# Designing an antibody Fv against a bacterial aspartyl/asparaginyl beta-hydroxylase domain-containing protein

Target (unprefixed residues): IRDNAPNLMFSRLRPQTHIPPHHGMTNTRLVVHLPLIVPEGCWFRVGNDTRPWIEGQAWVFDDSILHEAMNPTAQDRVILMWDVWNP

Starting Fv (heavy chain H: and light chain L:, each numbered sequentially): VH: QVQLKESGPGLVAPSQSLSITCTVSGFSHKYYSDNWVRQPPGKGLEWLGMIKYNDKTHYNSALKSRLSISKDNSKSQVFLKMNSLHTDDTARYYCARDLFGKWSYWGQGTTLTVSS VL: DIQMTQSPASLSASVGETVTITCRASGNIGIRLAWYQQKQGKSPQLLVYYAKYLADGVPSRFSGSGSGTQYSLKINSLQPEDFGSYYCQHTYSYPYTFGGGTKLEIK

Folding the sequences together gives this model.
Amino acid sequence: IRDNAPNLMFSRLRPQTHIPPHHGMTNTRLVVHLPLIVPEGCWFRVGNDTRPWIEGQAWVFDDSILHEAMNPTAQDRVILMWDVWNP
Amino acid sequence: QVQLKESGPGLVAPSQSLSITCTVSGFSHKYYSDNWVRQPPGKGLEWLGMIKYNDKTHYNSALKSRLSISKDNSKSQVFLKMNSLHTDDTARYYCARDLFGKWSYWGQGTTLTVSS
Amino acid sequence: DIQMTQSPASLSASVGETVTITCRASGNIGIRLAWYQQKQGKSPQLLVYYAKYLADGVPSRFSGSGSGTQYSLKINSLQPEDFGSYYCQHTYSYPYTFGGGTKLEIK
Repeated sequence: IRDNAPNLMFSRLRPQTHIPPHHGMTNTRLVVHLPLIVPEGCWFRVGNDTRPWIEGQAWVFDDSILHEAMNPTAQDRVILMWDVWNP
Repeated sequence: QVQLKESGPGLVAPSQSLSITCTVSGFSHKYYSDNWVRQPPGKGLEWLGMIKYNDKTHYNSALKSRLSISKDNSKSQVFLKMNSLHTDDTARYYCARDLFGKWSYWGQGTTLTVSS
Repeated sequence: DIQMTQSPASLSASVGETVTITCRASGNIGIRLAWYQQKQGKSPQLLVYYAKYLADGVPSRFSGSGSGTQYSLKINSLQPEDFGSYYCQHTYSYPYTFGGGTKLEIK
């Protein structure tokens, strides 16, 4: 697992913060989000799929697909995140 | 396109029970909540309660002893039940689909008259 | 429970004028505030969510602002189709509550 998660980091989305729609370069990387602290109301969209982060439930997405995040709450949203090689 | 439609009895006697069905058609996101709102004639909007994607419910505190909200996902239906009706319950009843605080989809509403 | 105090209750204005409707929350609701327009006999329609974002199809003459406990809806260059009732709503905590409404009438 150590070889497949070289850039493990905490990602904090501050209160009332919107990350506008964007995408990475077309590449072979997948991004993993493992939610740690998620105030109710935060959401993440990949393409046409919008979901809440659910604490303790990891999800994986292709960084080259348009994605967007929102924390409309008064508290920080905190996730662990890293990328893995997309075969 | 997403559409919501309320259906209910129209006219009900006092002390009886109300049952309204909201039928949802079209595609929607998975993580939505469905809300019930009423509007007495000539008055403002009153939130009644909601049911979340995870089946948790929340109710208007003044009405919660008389309200029950449930759903049947296989039929794309949400149900509002209200017991012990009063004439003050006369109103237009709406369902609205809520995606993270964004209530983009409302039904046209159905009118309930509570009268002898 | 968080109460929403909306003002004015009614407002008369001419086509072309700029109007502002305000909403005050009894506690901090952050940006979890929406504005709705309701024409007589119709369902409410979302105008603004998260205090400032316009819903799809809403003309740019509408704008929302505010945070914390003070919020405003501004309508620039009022058009005939803008007359009707307006409501603010918070979705910060349960129960959700609406403001008392503002009737916007043509002068």

All structures and binding effects here are model predictions, so experiments might show something different.

## Around E40 and M70

Q: L:Y94 in CDR-L3 hydrogen-bonds to E40, while H:G101 in CDR-H3 has no steady target contact. What does H:G101N/L:Y94R do?

A: The modelled interaction gets stronger. L:R94 forms a salt bridge with E40, and L:R32 gains a hydrogen bond to E40's backbone and packing against T73. H:N101 makes no steady contact, so the charge pairing is the likelier cause, though neither edit is tested alone. This mutant becomes the parent, the design that further edits build on.

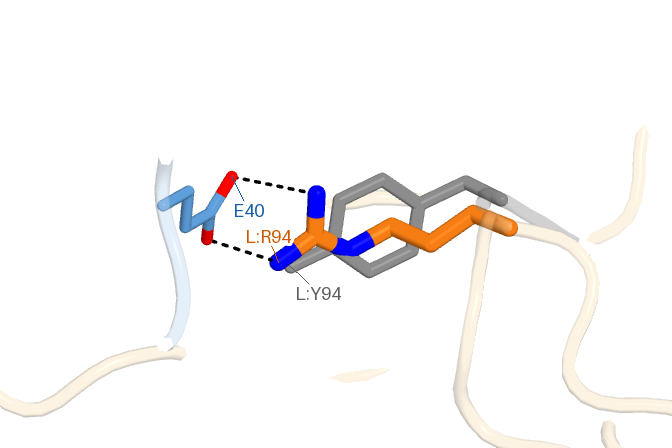
L:Y94R beside E40, with the old side chain gray, the new one orange and target residues blue. These views use one predicted model apiece and draw its polar contacts as dashes; some don't hold up in repeat predictions, and the text doesn't count them.

Q: In CDR-L2, L:Y50 hydrogen-bonds to W43 and packs against M70 and P72, while L:Y53 hydrogen-bonds to H18 and rests on H18 and M70. How does L:Y50K/L:Y53R fare?

A: It is predicted to bind far more weakly, and the model cannot place it reliably. Flexible, charged side chains probably cover this largely nonpolar patch poorly. The parent stays.

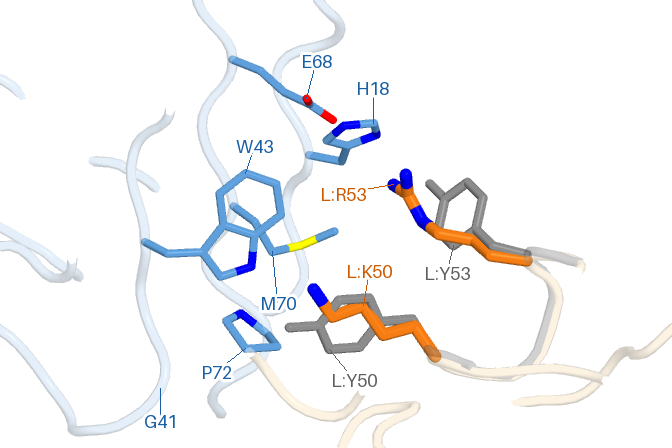
L:Y50K/L:Y53R overlaid on the parent's pose, near H18, W43, M70 and P72.

## The surfaces around P52 and P72

Q: H:Y31 in CDR-H1 lies against R51 and P52, H:F100 in CDR-H3 covers W43, T50, R51 and P52, and L:Y92 in CDR-L3 grazes A74. What follows from H:Y31G/H:F100V/L:Y92F?

A: The modelled interaction gets much weaker, with no dependable pose. Removing two rings from the P52 surface is the likely cost, though the edits cannot be separated. None is kept.

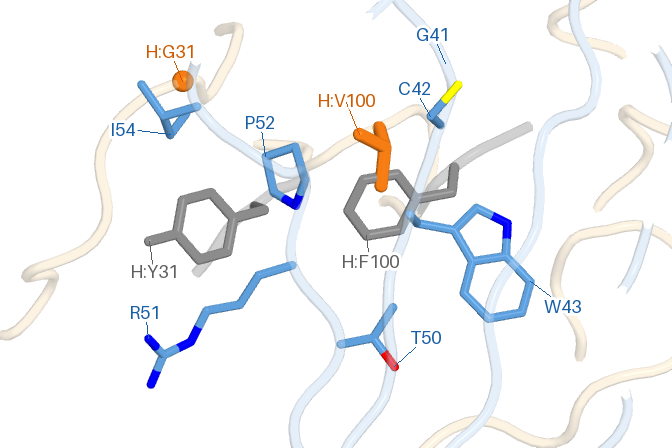
H:F100V and H:Y31G near W43, T50, R51 and P52.

Q: L:Y50H puts a smaller ring in place of the tyrosine that contacts W43, M70 and P72. What happens?

A: This edit is predicted to weaken binding and is dropped. L:H50 still packs on P72 but loses M70 and the hydrogen bond to W43, and L:R32 loses T73. Histidine seems too short to span the patch as tyrosine does.

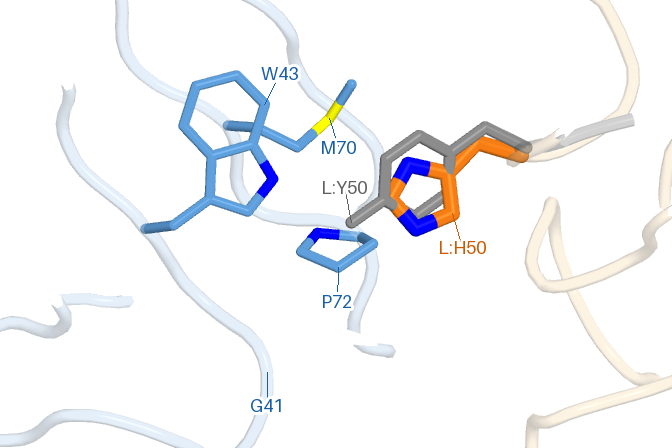
L:Y50H beside W43, M70 and P72.

Q: L:Y50F/L:Y92W removes the hydroxyl from the ring that hydrogen-bonds to W43 and enlarges the residue brushing A74. What is the effect?

A: Predicted binding is far weaker, and no convincing complex emerges. Phenylalanine cannot make that side-chain hydrogen bond, but the bulky tryptophan may also interfere. The parent remains.

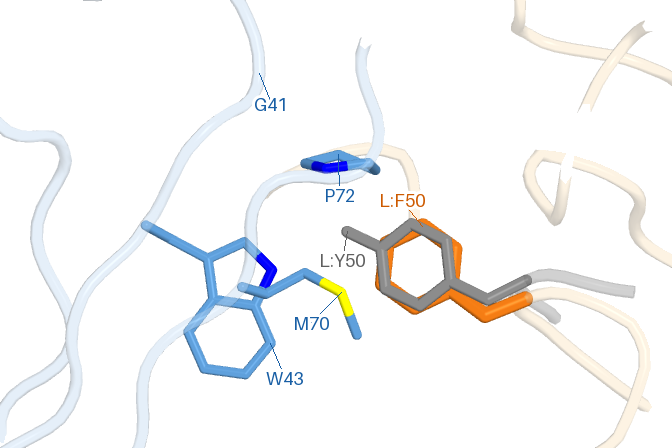
L:Y50F beside W43, M70 and P72.

Q: H:Y31 packs against R51 and P52. How does methionine do there, in H:Y31M?

A: The mutant is predicted to bind much more weakly, without a trustworthy pose, and is set aside. As a lone edit, it shows that this position matters to the model. A flat ring probably fits against proline and arginine in a way that a flexible hydrophobic chain does not.

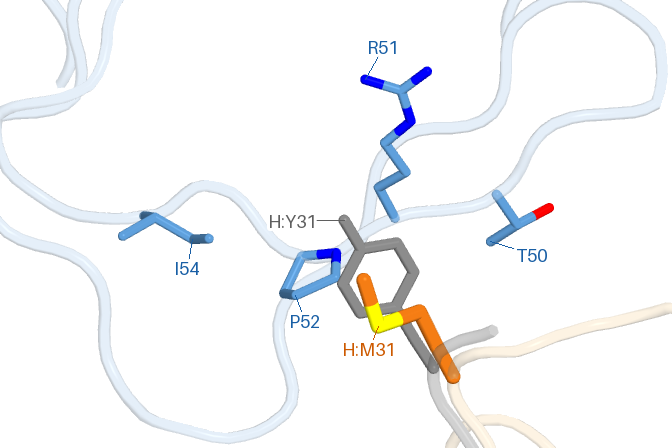
H:Y31M near T50, R51 and P52.

Q: H:N101 has no lasting target contact, whereas L:Y50 meets W43, M70 and P72. What comes of H:N101I/L:Y50L?

A: The modelled interaction gets far weaker, leaving the binding mode uncertain. Leucine offers neither ring nor hydroxyl, a plausible cause, although H:I101 could also disturb CDR-H3. Both edits are discarded.

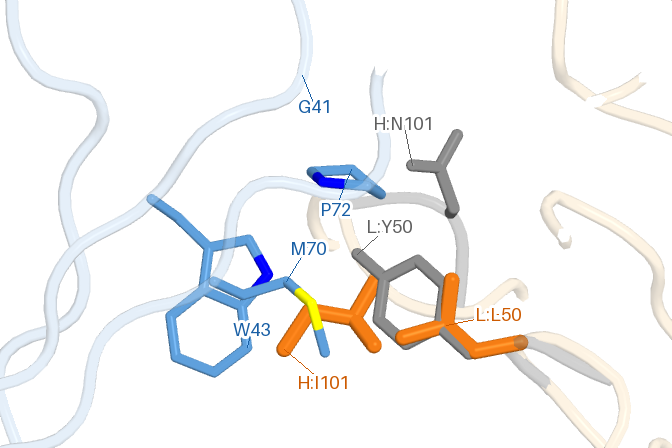
H:N101I/L:Y50L superimposed on the parent's pose, with W43, M70 and P72.

Q: H:H29 in CDR-H1 just reaches N48, H:F100 covers W43 and T50 through P52, and L:Y53 contacts H18 and M70. What does H:H29T/H:F100Q/L:Y53T do?

A: The combination is predicted to weaken binding greatly, and the Fv finds no reliable placement. Swapping rings for smaller polar groups probably strips packing from both chains at once. The parent stands.

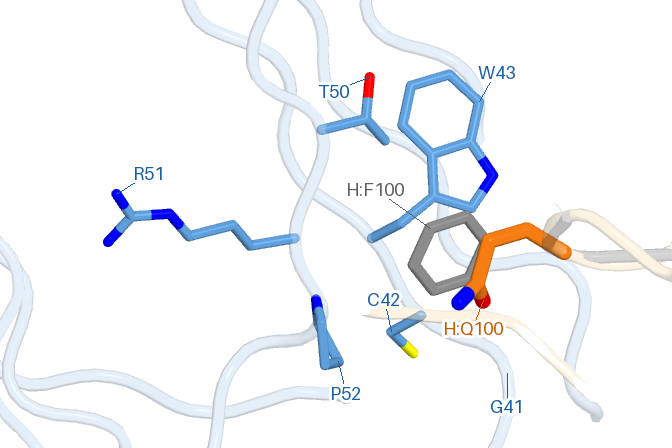
H:F100Q laid onto the parent's pose, near W43, T50, R51 and P52.

Q: L:N28 in CDR-L1 makes no steady contact, and L:Y50 bridges W43, M70 and P72. How does L:N28Q/L:Y50P compare?

A: It is predicted to bind far more weakly, with no credible pose, and is not kept. Proline is the likelier cause, since it lacks tyrosine's reach and hydroxyl and may distort CDR-L2.

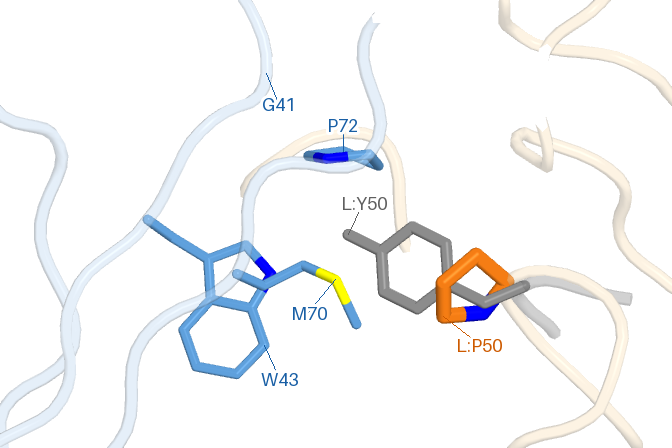
L:Y50P near W43, M70 and P72.

## The contact patch and its surroundings

Q: H:Y32 neighbors H:Y31 but has no steady contact with the target. What happens with H:Y32F?

A: The edit is predicted to strengthen binding, and this mutant becomes the parent. H:F32 makes no steady contact either, and L:R32 loses its hydrogen bond to E40's backbone. The contacts do not explain the gain.

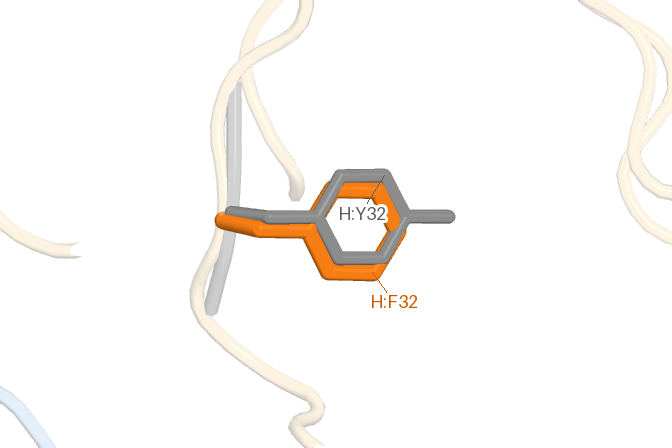
H:Y32F, with no target residue close enough to draw.

Q: H:F100 packs on W43 and T50 through P52, L:Y50 hydrogen-bonds to W43 and packs on W43, M70 and P72, and L:Y92 skims A74. What results from H:F100Y/L:Y50L/L:Y92F?

A: The modelled interaction gets much weaker, and the pose is unresolved. L:Y50L could account for this, so the mutant says little about a hydroxyl at H:100. The parent is retained.

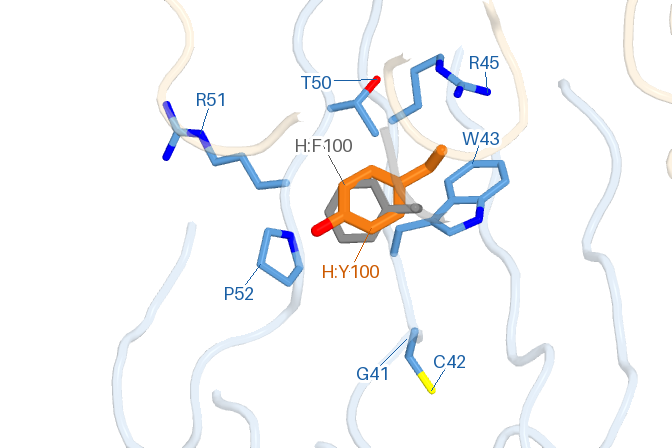
H:F100Y near W43, R45, T50, R51 and P52.

Q: H:T57 in CDR-H2, H:K102 in CDR-H3 and L:I29 in CDR-L1 all lack steady target contacts. What does H:T57E/H:K102E/L:I29V change?

A: This mutant is predicted to bind more tightly and takes over as the parent. None of the new residues touches the target steadily, so contacts offer no explanation. Altered charge or loop shape might contribute, but no single edit can be credited.

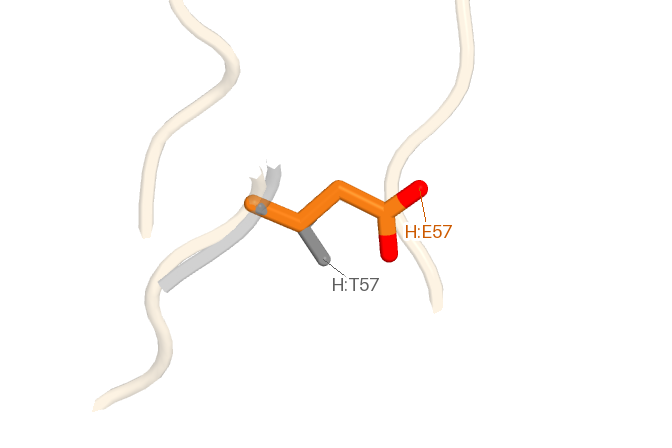
H:T57E, with no target residue near enough to be shown.

## Across the site, from P52 to Q16

Q: H:Y31 rests on R51 and P52, and H:K52 in CDR-H2 forms a salt bridge with E40. What is the effect of H:Y31D/H:K52E?

A: The pair is predicted to weaken binding sharply, and the model settles on no clear pose. Aspartate could in principle pair with R51 but gives up the ring, while H:E52 would probably repel E40. Neither is carried forward.

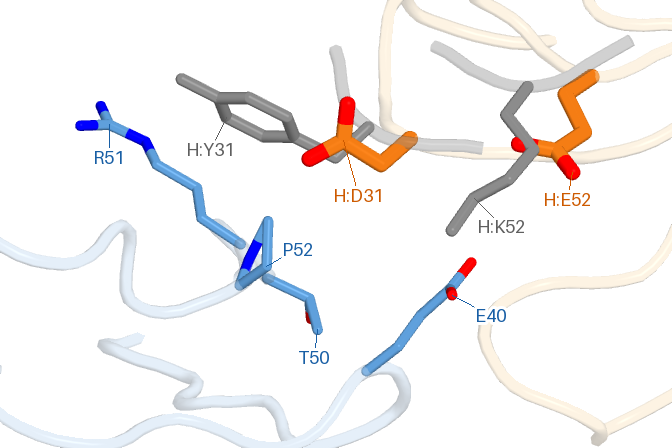
H:Y31D/H:K52E near E40, T50, R51 and P52.

Q: L:I31 in CDR-L1 packs on Q16 and P72, and its backbone hydrogen-bonds to Q16. H:Y31 contacts R51 and P52, and L:Y53 contacts H18 and M70. How does H:Y31V/L:I31E/L:Y53E fare?

A: Far weaker binding is predicted, with no reliable arrangement of the complex. Valine removes the ring at H:31, and the glutamates put charge where packing probably matters. The parent is unchanged.

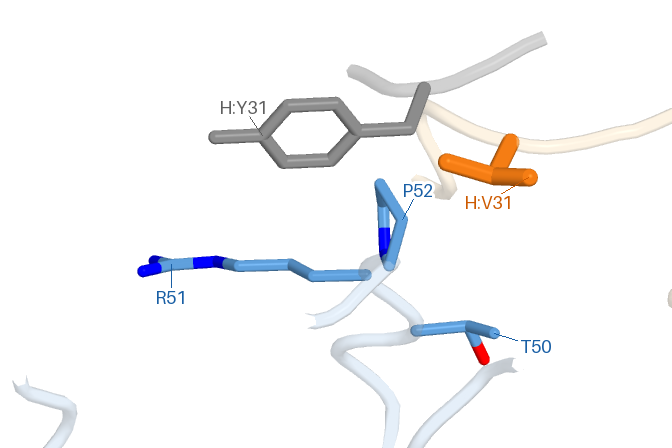
H:Y31V near T50, R51 and P52.

Q: H:L99 in CDR-H3 packs on T50, L:G30 in CDR-L1 lightly touches Q16, and L:Y50 spans W43, M70 and P72. What does H:L99M/L:G30L/L:Y50T do?

A: The modelled interaction gets far weaker, and the Fv cannot be positioned with confidence. Threonine has a hydroxyl but probably lacks the reach, and leucine may crowd the space left by glycine. The parent stays.

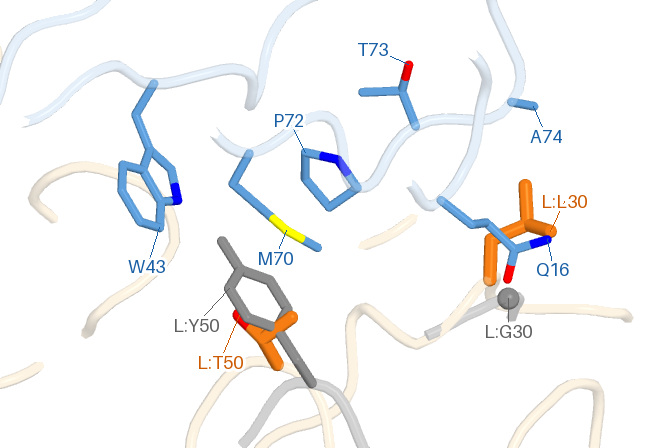
L:Y50T and L:G30L near Q16, W43, M70 and P72.

## The whole interface

The best design carries H:Y32F/H:T57E/H:G101N/H:K102E/L:I29V/L:Y94R. It is predicted to bind far more tightly than the starting Fv, with moderate confidence in the modelled interface.

Final Fv: VH: QVQLKESGPGLVAPSQSLSITCTVSGFSHKYFSDNWVRQPPGKGLEWLGMIKYNDKEHYNSALKSRLSISKDNSKSQVFLKMNSLHTDDTARYYCARDLFNEWSYWGQGTTLTVSS VL: DIQMTQSPASLSASVGETVTITCRASGNVGIRLAWYQQKQGKSPQLLVYYAKYLADGVPSRFSGSGSGTQYSLKINSLQPEDFGSYYCQHTYSRPYTFGGGTKLEIK

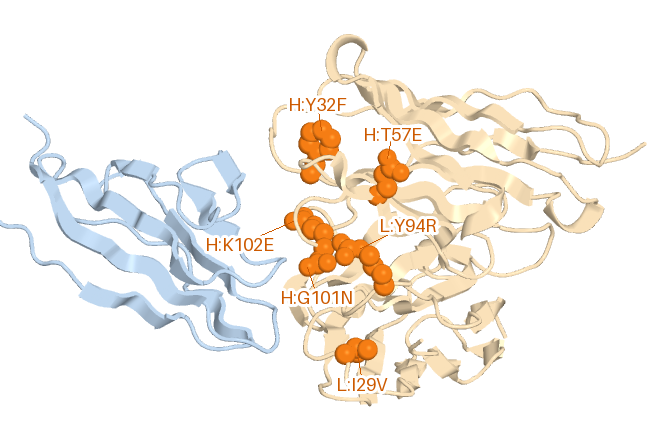
The final complex, with the target pale blue, the binder pale orange and side chains that differ from the start as orange spheres.

The predictions favor aromatic rings over two patches of this target. L:Y50 and L:Y53 cover H18, W43, M70 and P72, with hydrogen bonds to W43 and H18, while H:Y31 and H:F100 meet at R51 and P52. Single edits support tyrosine at L:50 and H:31. The case for H:F100 and L:Y53 rests on their contacts and on combined edits.

At E40, the models favor positive partners, H:K52 and L:R94. Further packing comes from L:I31 on Q16 and P72, L:R32 on P72 and T73, H:L99 on T50, and H:Y53 on P52.

The predictions argue against replacing the four key rings with small, flexible or charged side chains, and against placing an acid opposite E40. They favor keeping that core while varying residues outside direct contact, where gains appear that the contacts leave unexplained.